# Side-chain swaps in an antibody against a MazG domain

The target is the NTP pyrophosphohydrolase MazG putative catalytic core domain-containing protein from Lacticaseibacillus paracasei.

Target sequence: MNGKEFEALLDDVKNQLKTIRMYANTGDDGNAHGYEDDLYWFVMNAIREKNMTMEQAKQLINESFKARDIDFSHWYE

Starting antibody Fv, numbered sequentially along each chain: VH: EVQLVESGGGLVKPGGSLKLSCAASGFTFEDYKMSWVRQTPEKRLEWVAMITPGDGETYYPDSVKGRFTISRDNAKNTLYLQMSSLRSEDTAMYYCARNLPLRRFDYWGQGTLVTVSA VL: DIQMTQSPASQSASLGESVTITCLASQTVFNVLAWYQQKPGKSPQLLIYAADKLADGVPSRFSGSGSGTKFSFKISSLQAEDFVSYYCQQGDEYSWTFGGGTKLEIK

Predicted structure:
Amino acid sequence: MNGKEFEALLDDVKNQLKTIRMYANTGDDGNAHGYEDDLYWFVMNAIREKNMTMEQAKQLINESFKARDIDFSHWYE
Amino acid sequence: EVQLVESGGGLVKPGGSLKLSCAASGFTFEDYKMSWVRQTPEKRLEWVAMITPGDGETYYPDSVKGRFTISRDNAKNTLYLQMSSLRSEDTAMYYCARNLPLRRFDYWGQGTLVTVSA
Amino acid sequence: DIQMTQSPASQSASLGESVTITCLASQTVFNVLAWYQQKPGKSPQLLIYAADKLADGVPSRFSGSGSGTKFSFKISSLQAEDFVSYYCQQGDEYSWTFGGGTKLEIK
């Protein structure tokens, strides 16, 4: 995947993280969790569907895992 | 590459029923959230149904809840909309759309026209 | 439901000019807002998501801004193919709603 295409994809992931943080900061853990699930799906689907290097895939995964550090309930219930 | 092709539209009387289909290709259909979105004669766009991946949970706005049923056949790469108790206000072009995160629709079909008229 | 008030309903402009379209949400949608283009007889096409992110393959003359309840969409250096209809859309809490649309007409 060329650098500009990959940077756009990585930026999409960062913007999804921003949305998760916005909902978590208001205490809306249900929506925060829903957007977190969408983020993990997005990364897995991008790796499956797009032609990227292992380095690009690892970088995308590592960026998405920042969602685990956001302060909200990561489990339904 | 990604293609969504709707079919099954037509003329139907109030109170009638109609089932729409959307044939999907060029992507792993079963892994995507999918929606139906309609456009009225006044050009207003309205979301009417969404189904999650796999055997999927379904979601509807109040305007169609209880009357419309979205479903999917992942083996056939086909999305369905069963409409019943149709009203004149259900007259619209019905689009099949693919959902992405952050609640956006990245691919749309060309639509199928449903006309509800006495 | 979150209501989206899109303005103007129609706008005239000349080639090479810039235009701005506004959407107001009845309550905060944070940054979860998209913009679509619709050519006559065609389905909508995604231009912008998350308020200010260009979708793949969309020219840089299109831009979006805003957060919360007020959002703007701008087309710089209008080209002939840009004189079509535009819609905003919010997606908070499974209540996807669209603005009423803006038809852009060549002067």
């Amino acid at each position: 995947m060329n650098g500009k295409e990959f940077e756009a994809l990585l930026d999409d992931v960062k913007n999804q993280l921003k949305t998760i943080r916005m909902y978590a900061n208001t205490g809306d853990d249900g929506n925060a969790h829903g957007y977190e699930d969408d983020l993990y799906w997005f990364v897995m689907n991008a790796i499956r569907e797009k032609n990227m290097t292992m380095e690009q895939a690892k970088q995308l995964i590592n960026e998405s895992f920042k969602a685990r550090d956001i302060d909200f309930s990561h489990w339904y219930e | 590459e990604v293609q969504l092709v709707e079919s099954g539209g037509g003329l139907v009387k109030p109170g009638g029923s109609l089932k729409l289909s959307c044939a999907a290709s060029g992507f792993t259909f079963e892994d995507y959230k999918m929606s139906w979105v309609r456009q009225t004669p006044e050009k207003r766009l309205e979301w009417v149904a969404m189904i999650t991946p796999g055997d999927g949970e379904t979601y509807y706005p109040d305007s169609v809840k209880g009357r419309f049923t979205i479903s999917r056949d992942n083996a056939k790469n086909t999305l369905y909309l069963q409409m019943s108790s149709l009203r004149s206000e259900d007259t619209a072009m019905y689009y099949c759309a693919r959902n992405l995160p952050l609640r956006r629709f990245d691919y749309w079909g060309q639509g199928t026209l449903v006309t509800v008229s006495a | 439901d979150i209501q989206m008030t899109q303005s103007p309903a129609s706008q005239s402009a000349s080639l090479g000019e810039s235009v701005t379209i506004t959407c107001l949400a009845s309550q905060t949608v944070f940054n979860v807002l998209a913009w679509y283009q619709q050519k006559p007889g065609k389905s909508p096409q995604l231009l912008i998501y998350a308020a200010d992110k260009l979708a793949d393959g969309v020219p840089s003359r299109f831009s979006g801004s805003g957060s919360g309840t007020k959002f703007s969409f701008k087309i710089s250096s209008l080209q002939a193919e840009d004189f079509v209809s535009y819609y905003c859309q919010q997606g908070d809490e499974y209540s996807w709603t669209f603005g009423g649309g803006t038809k852009l007409e060549i002067k």

All structures and outcomes here are computed predictions, and none has been measured in an experiment.

## 1. What does VH K33I do?

Predicted affinity falls sharply, so the starting design remains the running best. In CDR-H1, K33 forms a salt bridge with D38 on a target helix. Isoleucine has no charge to offer that carboxylate, and the variant cannot be placed reliably on the target. The charge pair probably helps anchor the antibody.

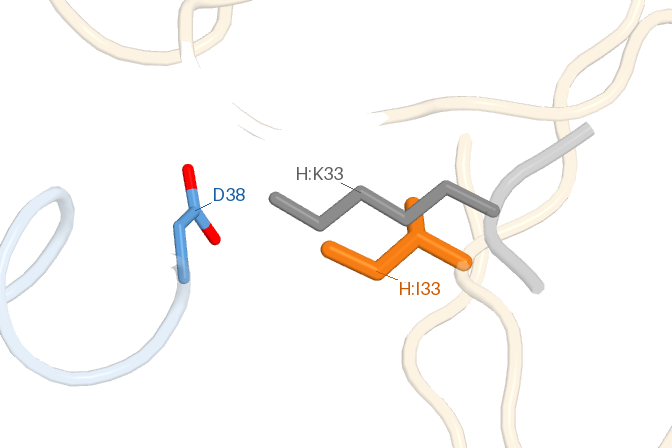
VH K33I beside target D38, with the old side chain gray, the new one orange and target residues blue. Only one of the repeated predictions is pictured each time, with dashes for its possible hydrogen bonds; the text follows the consensus of the predictions, so the two can differ.

## 2. How does VH R104G compare?

The swap is predicted to be neutral and is not kept. R104, in CDR-H3, pairs with target D12, whereas glycine makes no lasting contact. The antibody also binds in a different pose in the model, so this tie says little about the salt bridge's value in the original one.

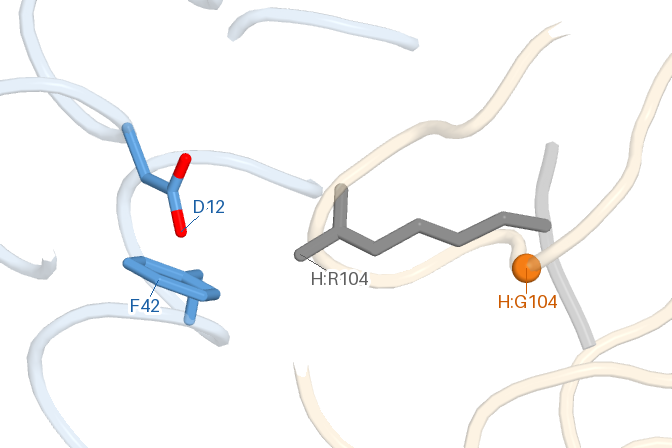
VH R104G with target D12 and F42.

## 3. What happens with VH E57K and VH R103K together?

The modelled interaction gets much stronger, and this becomes the running best. Position 57, in CDR-H2, has no persistent target contact before or after. In CDR-H3, lysine rests against target Y35 as arginine did, while VH T28 loses its packing against target R48.

These contacts do not explain the gain. Replacing a negative charge with a positive one may suit this acidic target at a distance, but neither swap can be credited alone.

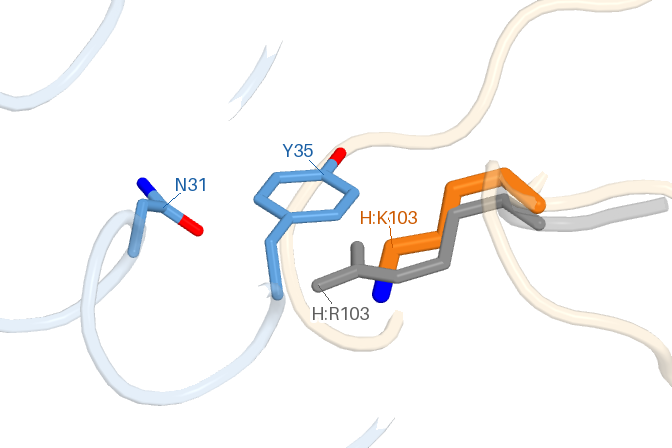
VH R103K with target N31 and Y35.

## 4. What is the effect of VH L102V?

Predicted affinity decreases, and leucine stays. From CDR-H3, L102 lies against target N15, Q16, T19 and Y35, but the shorter valine reaches only Q16 and T19. Leucine's length seems to help fill this space. VH T28 regains its packing with target R48 and VL K53 forms a salt bridge with target D11, without making up the loss.

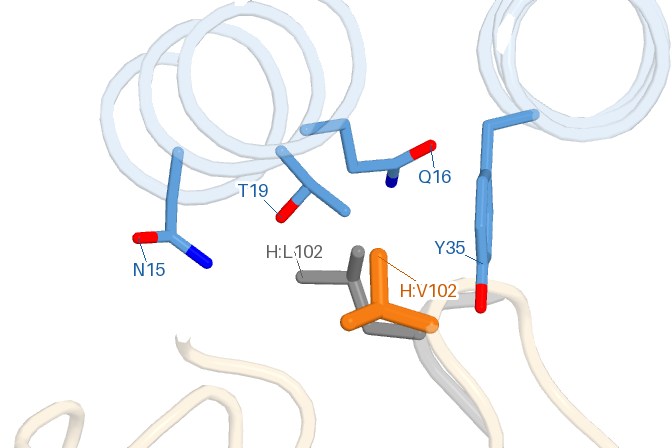
VH L102V among target N15, Q16, T19 and Y35.

## 5. How do VH D31V and VH L102T fare?

The pair scores far below the running best and is dropped. D31, in CDR-H1, makes a salt bridge with target R48 and a backbone hydrogen bond to target W41. Valine removes the charge, while threonine at 102 is shorter and more polar than leucine. No dependable pose emerges, and either swap could be responsible.

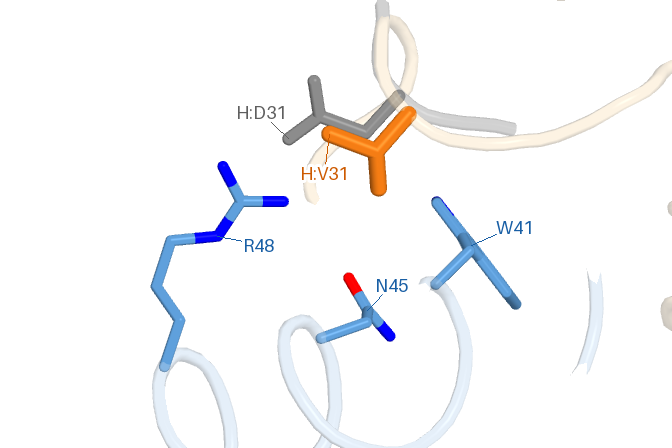
VH D31V, laid onto the earlier design's pose, with target W41, N45 and R48.

## 6. What does VH K103W change?

The swap is predicted to be deleterious, so lysine is retained. Tryptophan keeps the packing against target Y35 and adds a hydrogen bond to it, as does the backbone of VL G91. However, VH L102 loses touch with target N15. The bulky ring may disturb its neighbour, or the positive charge may matter more than the added bonds.

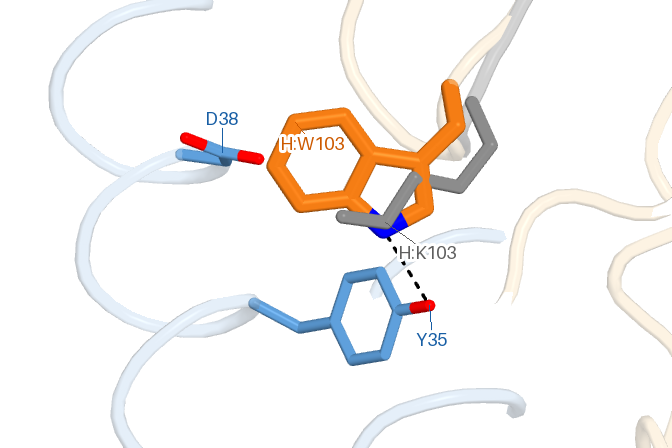
VH K103W with target Y35 and D38.

## 7. What comes of VH F27W?

Predicted affinity is essentially unchanged, and the swap is not adopted. Phenylalanine at this CDR-H1 position only grazes target E49, and tryptophan does the same. The larger ring apparently finds nothing more to grip.

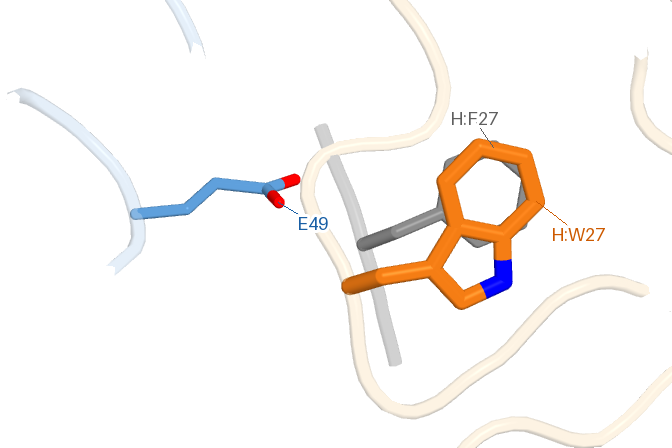
VH F27W near target E49.

## 8. How does VH R104Q perform?

The modelled interaction gets much weaker, and arginine stays. Uncharged glutamine loses the salt bridge to target D12 and finds no stable partner. VH D31 and Y32 also lose their hydrogen bonds to target W41 and N45 respectively, while VL gains contacts with target D11, N31 and Y35.

R104 may help hold this particular pose. Glycine also lacked the bridge and did no harm, but in a different pose and an earlier design.

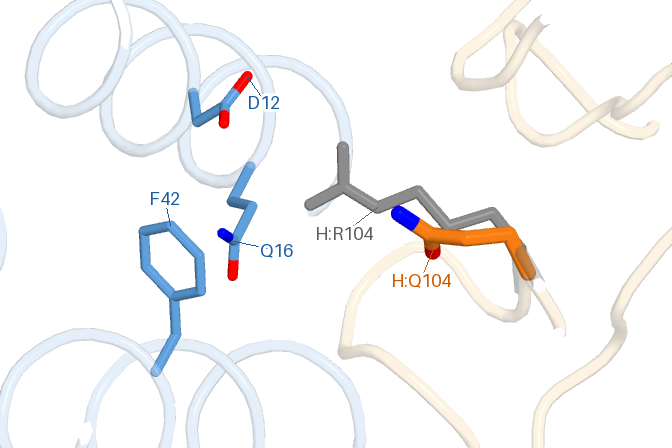
VH R104Q with target D12, Q16 and F42.

## 9. And what about VH R104H?

Predicted affinity drops steeply, leaving the running best unchanged. Histidine is shorter than arginine and mostly uncharged at neutral pH, making it a poor substitute opposite target D12. The model settles on no convincing pose, which fits the idea that the arginine supports the existing arrangement.

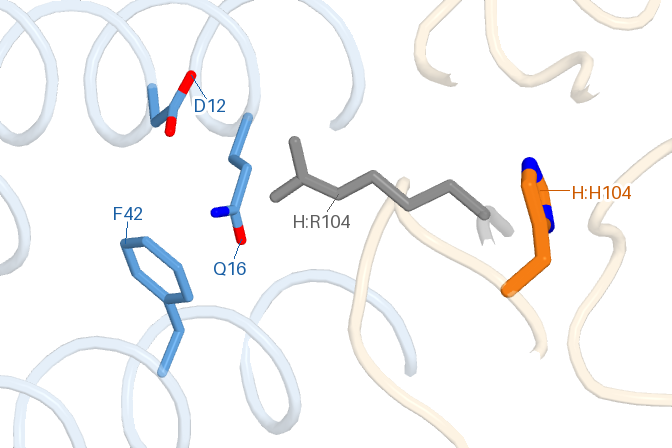
VH R104H with target D12, Q16 and F42.

## 10. What follows from VH F27Y, VH L102P and VL K53R?

Together they are predicted to be strongly deleterious, and none is kept. In CDR-L2, where lysine lay against target N15, arginine forms salt bridges with target D11 and D12 and a hydrogen bond to the backbone of target A8. Tyrosine at VH 27 loses the faint contact with target E49.

Proline at VH 102 gives up leucine's broad packing and merely brushes target Q16, which neighbouring VH P101 no longer packs against. Disruption of CDR-H3 plausibly outweighs the new charge pairs, though the effects cannot be separated.

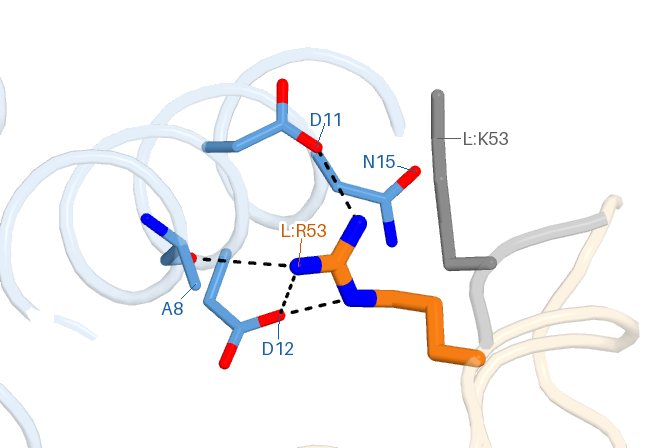
VL K53R with target A8, D11, D12 and N15.

## 11. Where do VH Y32R and VL F30W lead?

Predicted affinity decreases greatly, and both are set aside. VH Y32, in CDR-H1, lies against target W41, N45 and E49 and hydrogen-bonds to the latter two. Arginine makes a salt bridge with E49 and still touches N45, but leaves W41, as do VH L100 and P101.

In CDR-L1, tryptophan keeps phenylalanine's contacts with target Y23 and T26 but loses M22. Both swaps give up hydrophobic packing, so either may contribute.

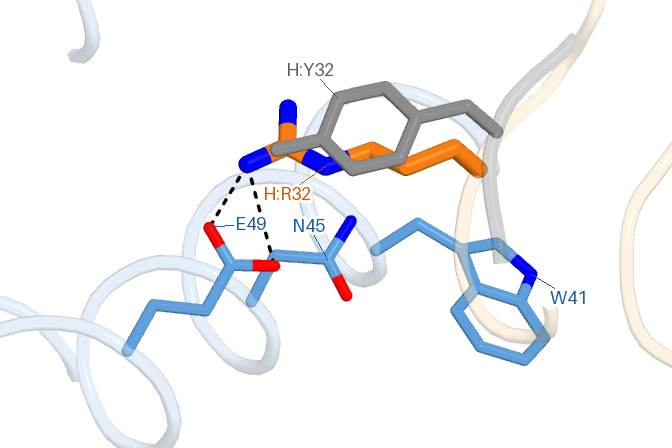
VH Y32R with target W41, N45 and E49.

## 12. What do VH F27G, VH T28W and VL K53H do together?

Predicted affinity rises, and the running best now carries all three. Histidine at VL 53 keeps lysine's packing against target N15 and adds a hydrogen bond to it. In CDR-H1, glycine has no sustained target contact, and tryptophan only skims target E49, where threonine skimmed R48 and E49. The new hydrogen bond is a plausible source of the gain, but a change in CDR-H1 shape could also matter.

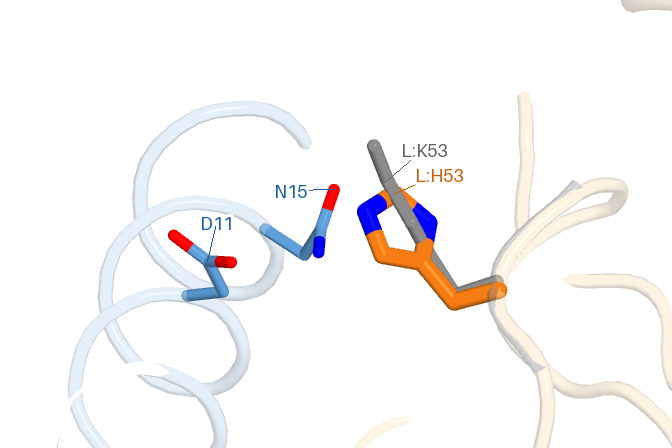
VL K53H with target D11 and N15.

## 13. What is the result of VH Y32Q, VH L100M and VH P101R?

This variant scores far below the running best and is discarded. All three original residues touch target W41, and P101, in CDR-H3, also nestles against target Q16, D38 and F42. The swaps remove an aromatic ring and replace compact proline with a long, charged side chain. No reliable pose is found, possibly because the fit around W41 is spoiled.

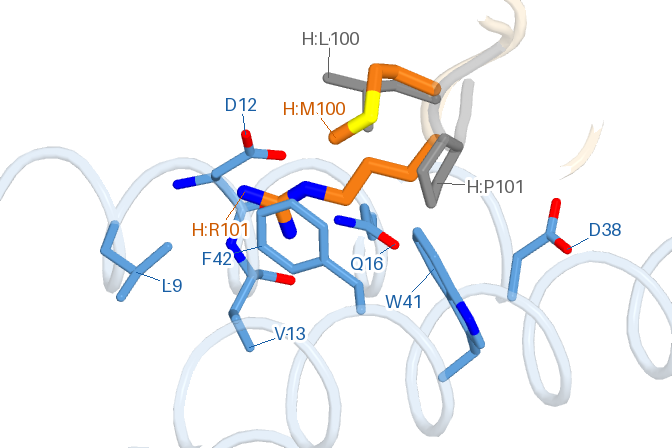
VH P101R and L100M, laid onto the earlier design's pose, with target L9, D12, V13, Q16, D38, W41 and F42.

## 14. How do VH Y32W, VL D92G and VL E93W turn out?

The modelled interaction becomes far weaker, so none carries forward. Tryptophan at VH 32 keeps a hydrogen bond to target E49 but loses tyrosine's packing and its bond to target N45. As in step 11, VH L100 and P101 come away from target W41, suggesting that tyrosine helps organize this patch.

In CDR-L3, both original residues made only glancing contacts. Glycine adds a backbone hydrogen bond to target Y23, and tryptophan remains peripheral. Their share in the outcome is unknown.

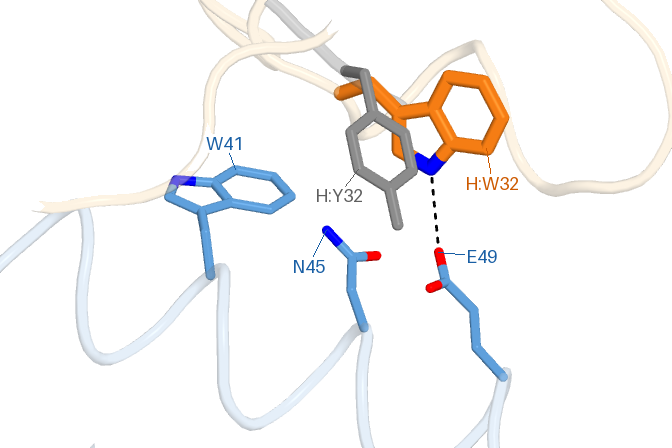
VH Y32W with target W41, N45 and E49.

## 15. What happens with VH D31Q, VH P101L and VL N31G?

The combination is predicted to be highly deleterious and is not retained. Glutamine lacks the charge that paired VH D31 with target R48, and leucine changes the bulk and backbone freedom at VH 101. Glycine removes the CDR-L1 side chain that hydrogen-bonds to target T19 and rests on target M22. The complex has no trustworthy pose, and any of these swaps could be the cause.

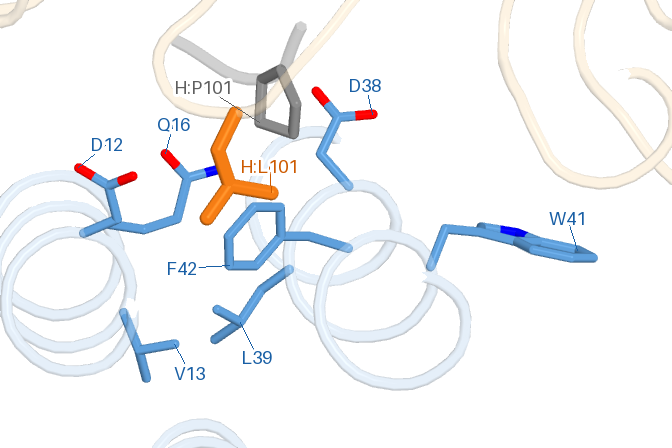
VH P101L with target D12, V13, Q16, D38, L39, W41 and F42.

## 16. What does VL H53S do?

Predicted affinity increases, and serine joins the running best. It keeps the hydrogen bond to target N15 while giving up histidine's packing against that residue. A small polar side chain appears to be enough here, perhaps because it makes the bond with less crowding.

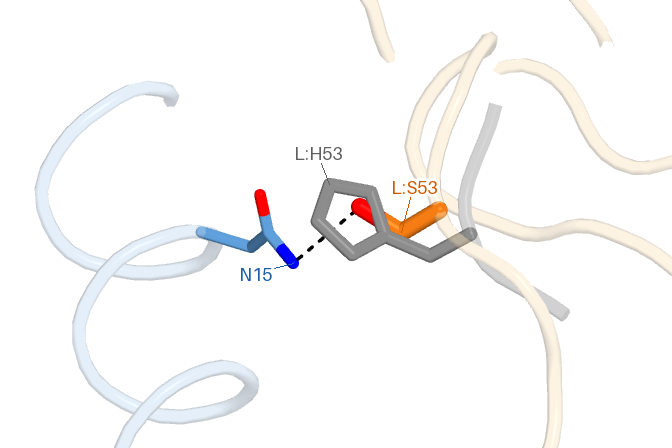
VL H53S beside target N15.

## Which design comes out on top?

The design from step 16 is the overall best, scoring far above the start with a confidently modelled interface. It carries VH F27G, T28W, E57K and R103K, plus VL K53S.

Final sequence: VH: EVQLVESGGGLVKPGGSLKLSCAASGGWFEDYKMSWVRQTPEKRLEWVAMITPGDGKTYYPDSVKGRFTISRDNAKNTLYLQMSSLRSEDTAMYYCARNLPLKRFDYWGQGTLVTVSA VL: DIQMTQSPASQSASLGESVTITCLASQTVFNVLAWYQQKPGKSPQLLIYAADSLADGVPSRFSGSGSGTKFSFKISSLQAEDFVSYYCQQGDEYSWTFGGGTKLEIK

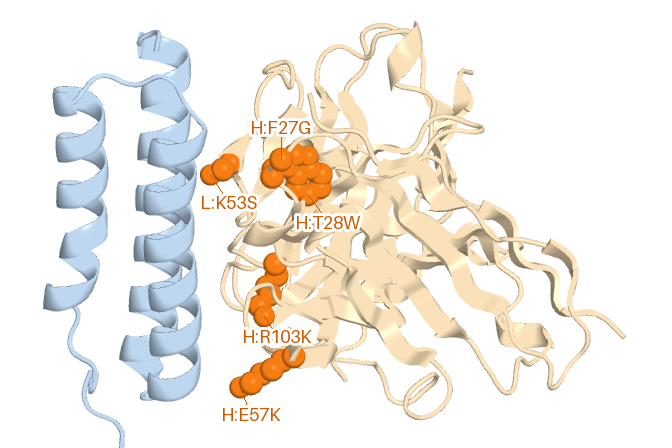
The whole final complex, with the target pale blue, the binder pale orange and side chains that differ from the start as orange spheres.

## What does this target want from a binder?

The predictions favor a close fit against the target's helices. VH Y32, L100 and P101 surround target W41, with the tyrosine also hydrogen-bonding to target N45 and E49. Leucine at VH 102 spans target N15, Q16, T19 and Y35. VL F30 supplies an aromatic ring for target M22, Y23 and T26, and VL N31 a polar partner for target T19. Apart from L102, the evidence for these comes from contacts and combined swaps.

The modelled pose also favors complementary charges: lysine at VH 33 for target D38, arginine at VH 104 for target D12 and, less certainly, aspartate at VH 31 for target R48. Lysines at VH 57 and 103 are favored as a pair, and a small hydrogen-bonding residue at VL 53 suits target N15.

The predictions argue against removing those charge pairs within this pose, shortening VH L102, placing tryptophan at VH 103 or disturbing the cluster around target W41. New hydrogen bonds and salt bridges did not rescue the variants that gave up this central packing.